Reading a Minibinder Interface on a Bacterial Phosphoesterase

An isoleucine on a surface helix marks this site on the target, a phosphoesterase from a Chloroflexota bacterium. Nearby leucines extend it into a nonpolar patch, bordered by an asparagine and an acidic loop. The binder is a helical miniprotein of 75 residues. Every structure and outcome here is predicted, and none comes from a binding measurement.

Target sequence: MNQEVRIGVISDTHARTLGDLPNGILIALSDVDLIVHAGDFTEKAVLDGLRTLGEVKAVWGNMDSGELRRILPRHDLFTFGERRIGLIHGWGVPWGLAERVQKTFPGADIIIFGHSHEPTNRFIENTLLFNPGRARDSFGMITIGDTVQADIIRV

Starting binder: SLQAIFDFLFNLLISIKQKLKNPEFLKKFVKKVFGIDVDDPEQQKRVRKEIIRGLAKGLRAFLRIKDALEAADDQ

Here is the predicted structure of the unmutated complex.
């Protein structure tokens, strides 16, 4: 029996503590196999809180402090659910951002990013480009089984 | 307040989730609640996820009711 795995995706929380996140996000993140944060926390307490909910993969964003930049990578490439996943906050202007980050992770099945605060959920060739939007507005759920399914859920 | 109730229920969910990480606690809990023996680690993993999913569904239902009541009070 092939078990699905679920990834809860948030970005651009710009919060002081975990409790500042919308209730719907807190529930969703309690019920996933992996939590991904694409940067701009901005307080370390948010990261610490997420780690009490489950396993976290995270990168720093342009608004994050030097402390967070020391303990988090700028970008990451990892395998989860037998898929290769690129993770980066992103940079520059919002238009064309997905194409720019796509070039950063050749061969990835999924690329998760943030920065623009604009939800993005589309394939470029065979790679899913996914931005959950900013946490006060939306979050993402990626389900990996025989296929990859991704949703942006408004809060 | 309804938000305070939500906060309590969410923290309870997280506390239960942490306790279910202990295989002995999980086996006793599942036996008591469902009458099933779960000795296989892969079955334990699956059952743990199902329990948390059910608790999260319950809390999500409460959140929908909470939001509806607060919206009605704003009318």
């Amino acid at each position: 029996m092939n078990q699905e795995v679920r990834i809860g995706v948030i970005s651009d929380t710009h919060a002081r503590t975990l409790g500042d996140l919308p209730n719907g996000i807190l529930i969703a993140l309690s019920d996933v196999d992996l939590i991904v944060h694409a940067g701009d926390f901005t307080e370390k307490a948010v990261l610490d809180g997420l780690r009490t909910l489950g396993e976290v993969k995270a990168v720093w964003g342009n608004m994050d402090s030097g402390e967070l930049r020391r303990i988090l990578p700028r970008h990451d490439l990892f395998t989860f659910g037998e898929r290769r996943i690129g993770l980066i906050h992103g940079w520059g202007v919002p238009w064309g951002l997905a194409e720019r980050v796509q070039k950063t992770f050749p061969g990835a099945d999924i690329i998760i990013f943030g920065h623009s605060h604009e939800p993005t959920n589309r394939f470029i060739e065979n790679t899913l480009l996914f931005n959950p939007g900013r946490a006060r507005d939306s979050f993402g759920m990626i389900t990996i089984g025989d296929t990859v399914q991704a949703d942006i859920i408004r809060v | 307040s309804l938000q305070a109730i939500f906060d309590f229920l969410f923290n309870l969910l997280i506390s239960i989730k942490q306790k279910l990480k202990n295989p002995e606690f999980l086996k006793k809990f599942v036996k008591k609640v469902f009458g099933i023996d779960v000795d296989d680690p892969e079955q334990q993993k699956r059952v743990r996820k199902e329990i948390i999913r059910g608790l999260a569904k319950g809390l999500r239902a409460f959140l929908r009711i909470k939001d509806a009541l607060e919206a009605a009070d704003d009318q």

Binder helix 1 lays Phe6 against that isoleucine, Ile27, while its Phe10 and Ile14 cover target Leu53. Helix 3 runs past target Asp33 and Asp31 and also reaches Ile27. Each design is compared with the parent sequence, meaning the best one so far, and its changes carry forward only if it improves on that parent.

Problem 1. Lys49, in binder helix 3, forms a salt bridge with target Asp33. What does K49S do?

Solution. The change is computed to be unfavorable. Ser49 makes no lasting contact with the target, probably because a short, neutral side chain can neither reach the aspartate nor balance its charge.

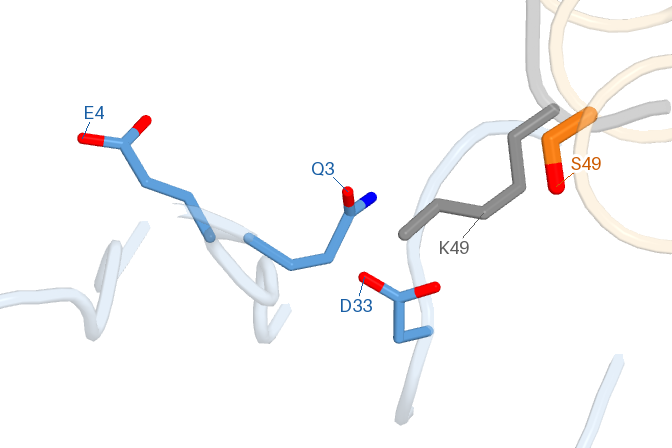
K49S near target Gln3, Glu4 and Asp33, with the old side chain in gray, the new one in orange and target residues in blue. The close-ups each come from a single predicted structure, whose polar contacts are dashed; the text follows the consensus of the predictions, so the two can differ.

Problem 2. Further along helix 3, Arg60 rests against target Ile27. How does R60E fare?

Solution. This charge reversal is computed to be favorable, and the design becomes the parent sequence. Glu60 rests on Ile27 just as arginine does, so the contacts do not explain the gain.

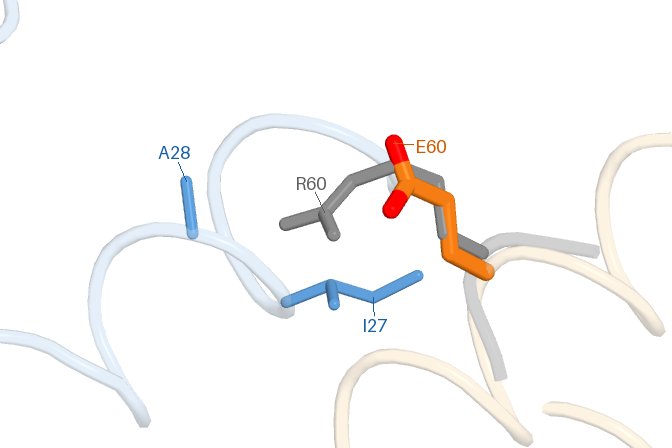
R60E beside target Ile27 and Ala28.

Problem 3. Phe6, in binder helix 1, lies against target Asn23 and Ile27. What follows from adding a hydroxyl with F6Y?

Solution. The result is computed to be strongly unfavorable. Tyr6 keeps both partners, but hydrogen bonds disappear between binder Gln3 and target Asn23 and between binder Gln18 and the backbone of target Thr52. Making room for the hydroxyl may shift the whole helix.

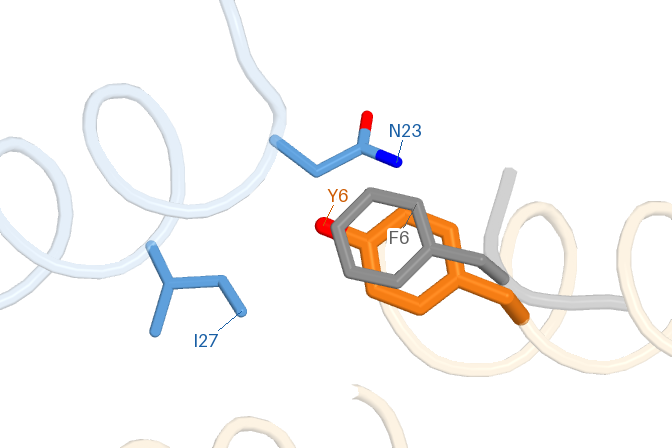
F6Y beside target Asn23 and Ile27.

Problem 4. In binder helix 3, Leu63 touches target Asn23 and Ile27, while Gln43, Gln44 and Lys57 have no regular target partner. What is the effect of Q43S/Q44R/K57E/L63N?

Solution. Together the changes are computed to be highly unfavorable. The binder can no longer be placed reliably on the target, so there are no new contacts to interpret and no single change to blame.

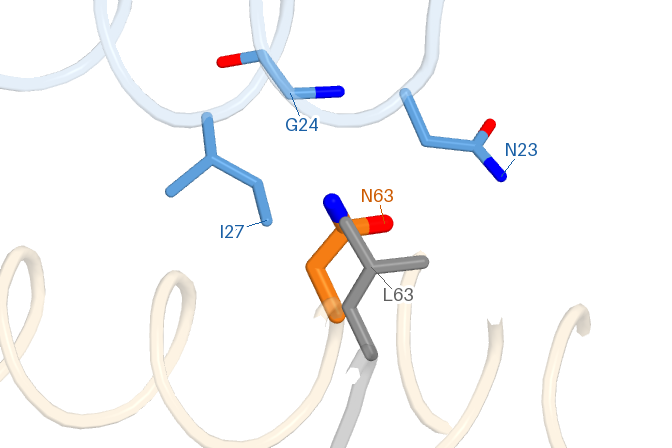
L63N, overlaid on the parent's pose, with target Asn23, Gly24 and Ile27.

Problem 5. Binder Gln3 hydrogen-bonds to target Asn23, Phe10 covers target Leu26 and Leu53, Lys17 bonds to the backbone of target Ser30 and Leu53, and Lys49 pairs with target Asp33. How does Q3T/F10Y/K17R/K49L compare?

Solution. This design is computed to be very unfavorable, and its position on the target is uncertain. Leucine cannot form the Asp33 salt bridge, which plausibly accounts for part of the loss.

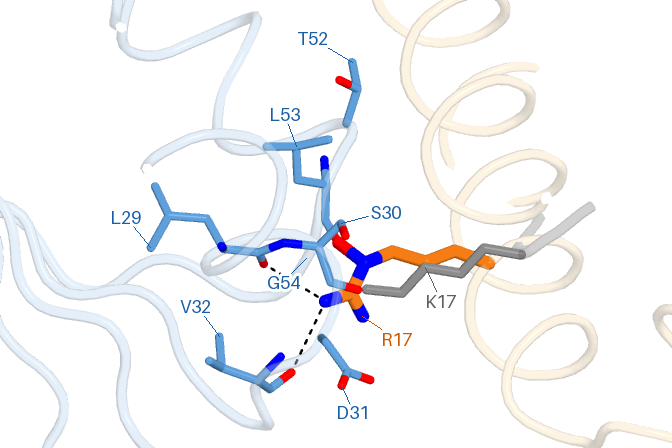
K17R with target residues including Ser30, Asp31, Thr52 and Leu53.

Problem 6. Methionine is nearly as long as lysine but uncharged. What happens when K49M replaces the binder's partner for target Asp33?

Solution. The swap is computed to be strongly unfavorable. Met49 finds no stable partner, and binder Arg53 stops packing against target Asp31. Taken with the serine result, this suggests that position 49 needs the positive charge as well as the reach.

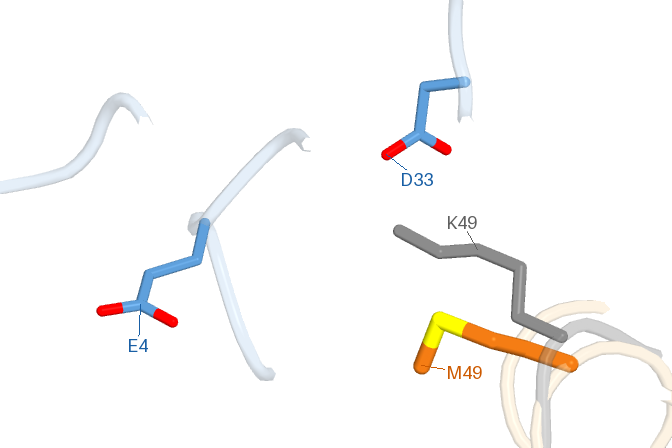
K49M near target Glu4 and Asp33.

Problem 7. Binder Asp39, in a loop, and Pro41 and Arg64, in helix 3, make no sustained target contact, whereas Leu63 meets target Asn23 and Ile27. What does D39P/P41V/L63N/R64D do?

Solution. The combination is computed to be favorable, and all four changes join R60E in the parent sequence. Asn63 retains both contacts and adds a hydrogen bond to Asn23. That amide pairing may help, but L63N also appears in the unfavorable design 4, so its companions matter. Moving the proline might, for example, help helix 3 begin.

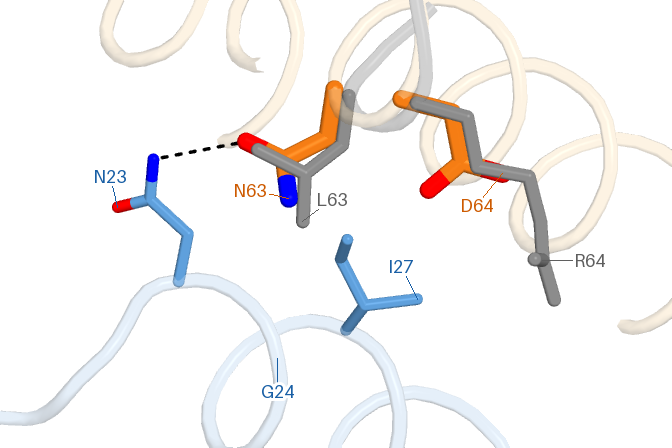
L63N and R64D near target Asn23, Gly24 and Ile27.

Problem 8. Binder Phe6 contacts target Asn23 and Ile27, Lys17 bonds to the target backbone, Ile52 grazes target Ser30 and Asp31, and Glu60 leans on target Ile27. What comes of F6P/K17M/I52M/E60D?

Solution. The outcome is computed to be very unfavorable, with no dependable bound arrangement. Proline may distort helix 1, and methionine cannot donate lysine's hydrogen bonds, though neither effect is isolated.

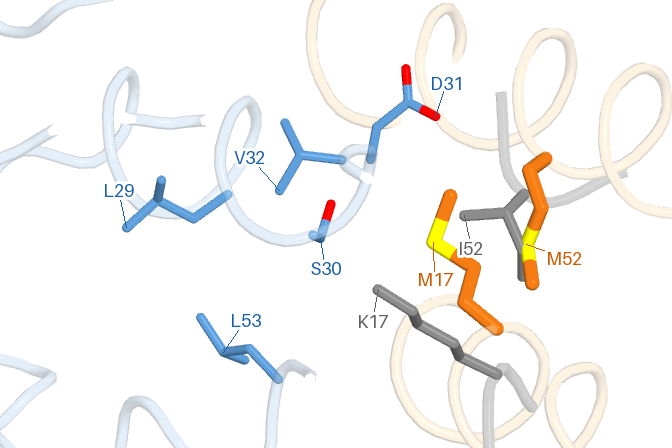
K17M and I52M, overlaid on the parent's pose, near target Ser30, Asp31 and Leu53.

Problem 9. Arg53, in binder helix 3, lies against target Asp31 and forms a salt bridge with it, but also sits near the positive target Arg6. How does R53E fare?

Solution. Glutamate here is computed to be unfavorable. It only brushes Asp31, while binder Phe10 gains a contact with target Leu18. The salt bridge appears to be worth more than relief from repulsion by Arg6.

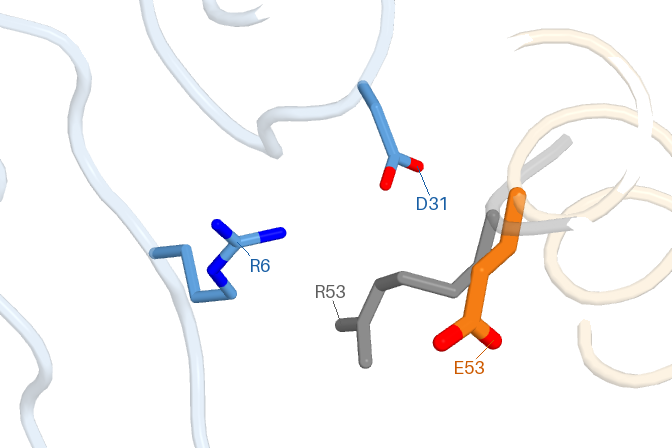
R53E with target Arg6 and Asp31.

Problem 10. Asp67, in binder helix 3, has no regular target partner. What does lengthening it with D67E do?

Solution. The change is computed to be neutral and is not kept. Glu67 carries the same charge and likewise stays off the target, which probably explains why.

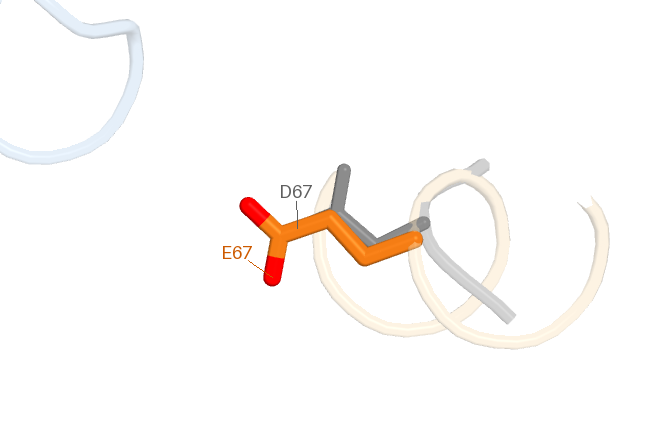
D67E, with no target residue close enough to draw.

Problem 11. In binder helix 3, Glu42 is clear of the target, Arg46 grazes target Gln3, Arg53 pairs with target Asp31, and Asn63 engages target Asn23 and Ile27. What is the effect of E42D/R46K/R53D/N63S?

Solution. This set is computed to be highly unfavorable. Asp42 and Lys46 make no lasting contact, Asp53 puts a negative charge beside Asp31, and Ser63 only skims its neighbors, without the hydrogen bond. Repulsion at position 53 is a likely contributor, consistent with R53E.

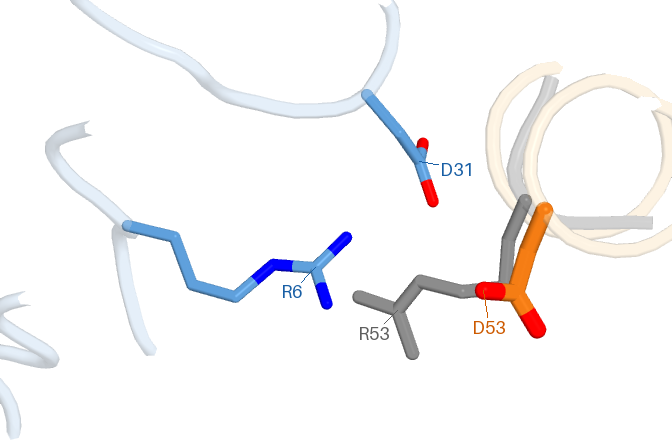
R53D with target Arg6 and Asp31.

Problem 12. Gln44, early in binder helix 3, does not engage the target. How does Q44E compare?

Solution. The added charge is computed to make little difference, so the parent sequence stands. Glu44 also lacks a partner and is presumably too distant to matter.

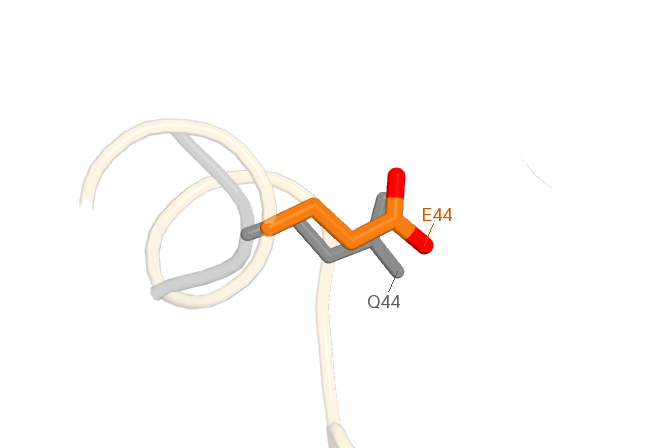
Q44E, with no target residue within drawing range.

Problem 13. Binder Lys17 bonds to the backbone of target Ser30 and Leu53, Arg46 brushes target Gln3, Arg53 pairs with target Asp31, and Asn63 bonds to target Asn23. What does K17E/R46H/R53F/N63S do?

Solution. The design is computed to be strongly unfavorable and has no trustworthy placement. Glutamate cannot donate hydrogen bonds to backbone carbonyls, and phenylalanine cannot form a salt bridge, so several polar anchors may fail together.

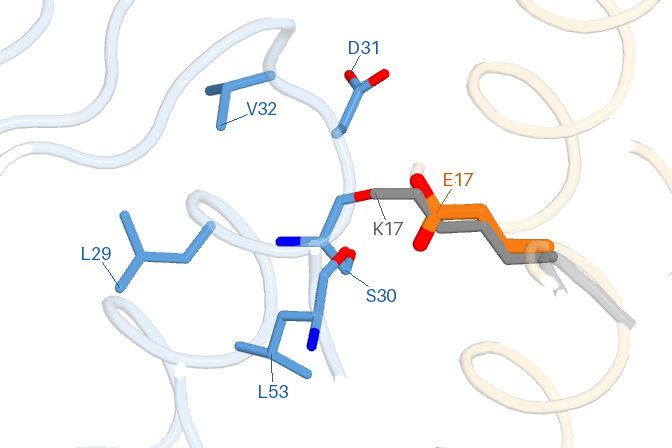
K17E, overlaid on the parent's pose, near target Ser30, Asp31 and Leu53.

Problem 14. Gln18, in binder helix 1, hydrogen-bonds to the backbone of target Thr52. What follows from Q18H?

Solution. Histidine is computed to be about neutral, and the parent keeps glutamine. His18 makes no persistent contact, which suggests that this peripheral hydrogen bond adds little.

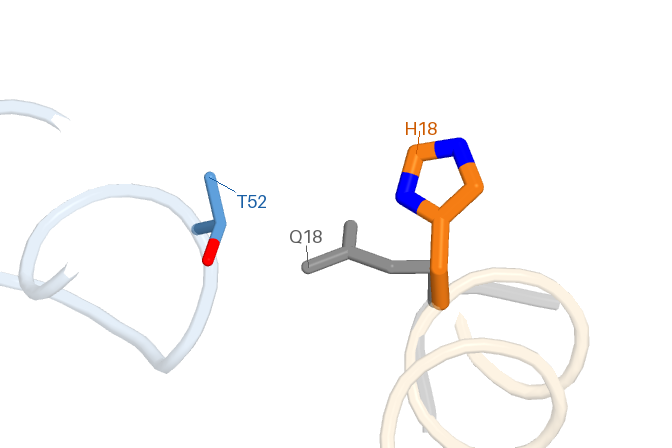
Q18H beside target Thr52.

Problem 15. Binder Phe10 covers target Leu26 and Leu53, Gln18 bonds to target Thr52, Lys49 pairs with target Asp33, and Ile52 skims target Ser30 and Asp31. How does F10L/Q18F/K49G/I52L fare?

Solution. These changes are computed to be very unfavorable. Leu10 reaches only Leu26, Phe18 and Gly49 have no partners, and Leu52 just grazes Asp31. The missing salt bridge probably hurts again, and thinner coverage of the leucines may add to the cost.

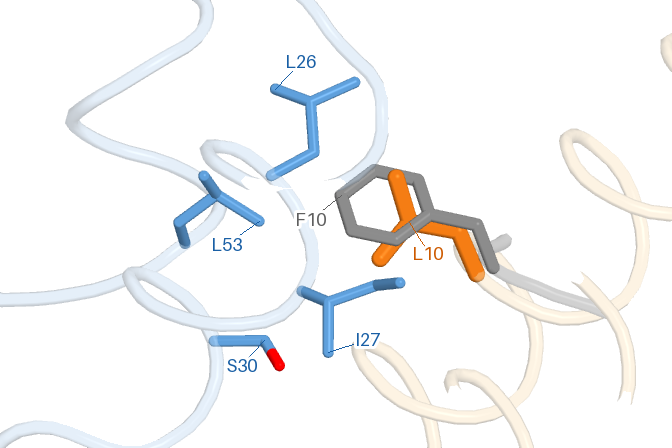
F10L with target Leu26, Ile27, Ser30 and Leu53.

Problem 16. Binder Asn63 sits against target Asn23 and Ile27, hydrogen-bonding to the former. What does an aromatic ring do in N63F?

Solution. The ring is computed to be highly unfavorable. Phe63 holds neither partner, although binder Phe10 picks up target Ser30. This partly polar edge seems to suit a compact amide better than a bulky nonpolar group.

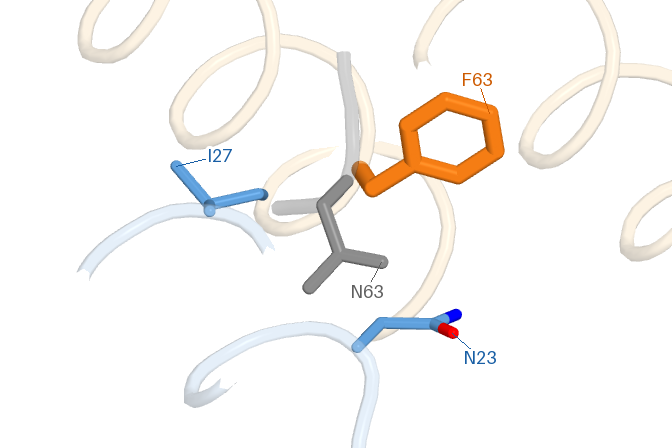
N63F near target Asn23 and Ile27.

Problem 17. Binder Phe6 meets target Asn23 and Ile27, Glu42 has no target partner, Arg53 pairs with target Asp31, and Glu60 touches target Ile27. What comes of F6L/E42D/R53K/E60D, which preserves every charge?

Solution. The combination is computed to be strongly unfavorable, leaving the bound position unresolved. Side-chain shape and reach may matter beyond charge, but the individual effects cannot be separated.

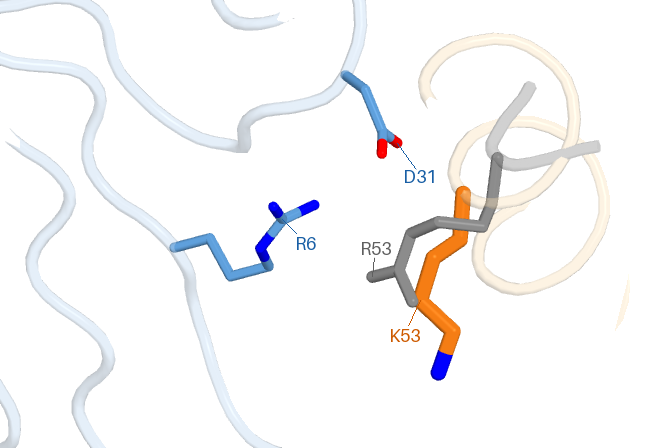
R53K, overlaid on the parent's pose, with target Arg6 and Asp31.

Problem 18. Val30, in binder helix 2, makes no sustained target contact. What does trimming it with V30A do?

Solution. The effect is computed to be neutral, and the change is not kept. Ala30 also stays off the target, and the fold apparently tolerates the smaller residue.

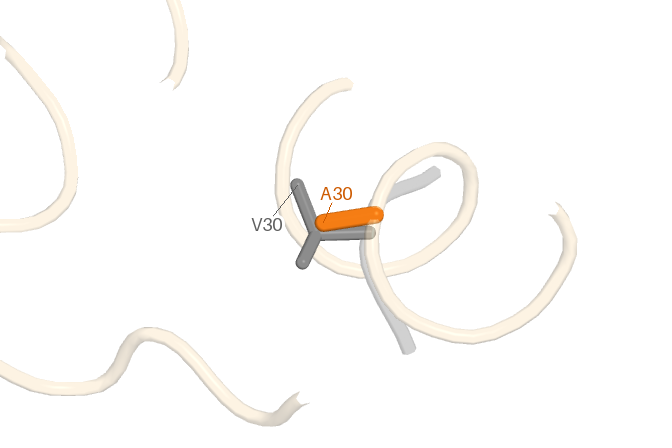
V30A, with no target residue near enough to show.

The best overall is design 7, which carries D39P/P41V/R60E/L63N/R64D. It is computed to be far more favorable than the start, and its interface is predicted with confidence.

Final binder: SLQAIFDFLFNLLISIKQKLKNPEFLKKFVKKVFGIDVPDVEQQKRVRKEIIRGLAKGLEAFNDIKDALEAADDQ

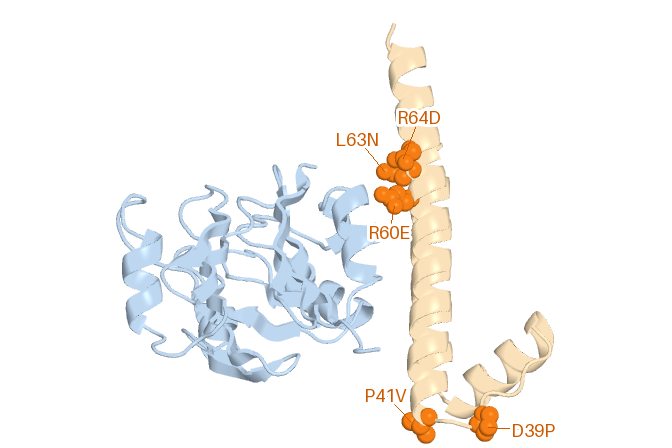
The final complex, with the target in pale blue, the binder in pale orange and side chains that differ from the start as orange spheres.

The predictions favor a nonpolar center with matched polar edges. Binder Phe6 and Leu59 cover target Ile27, Phe10 spans target Leu26 and Leu53, and Ile14 adds to the cover on Leu53. Of these, only Phe6 is changed alone, and even tyrosine is strongly disfavored there. Facing the acidic loop, the predictions favor long, positive side chains: Lys49 for target Asp33 and Arg53 for target Asp31.

Near target Asn23 and Ile27, they favor glutamate over arginine at binder position 60 and asparagine over phenylalanine at 63. Binder Gln3 and Lys17 supply hydrogen bonds whose separate value is untested, while positions 18, 30, 44 and 67 tolerate the single changes tried. The changes to avoid, by these predictions, are a hydroxyl on the ring at binder position 6, a neutral residue at 49, an acid at 53 and a bulky ring at 63.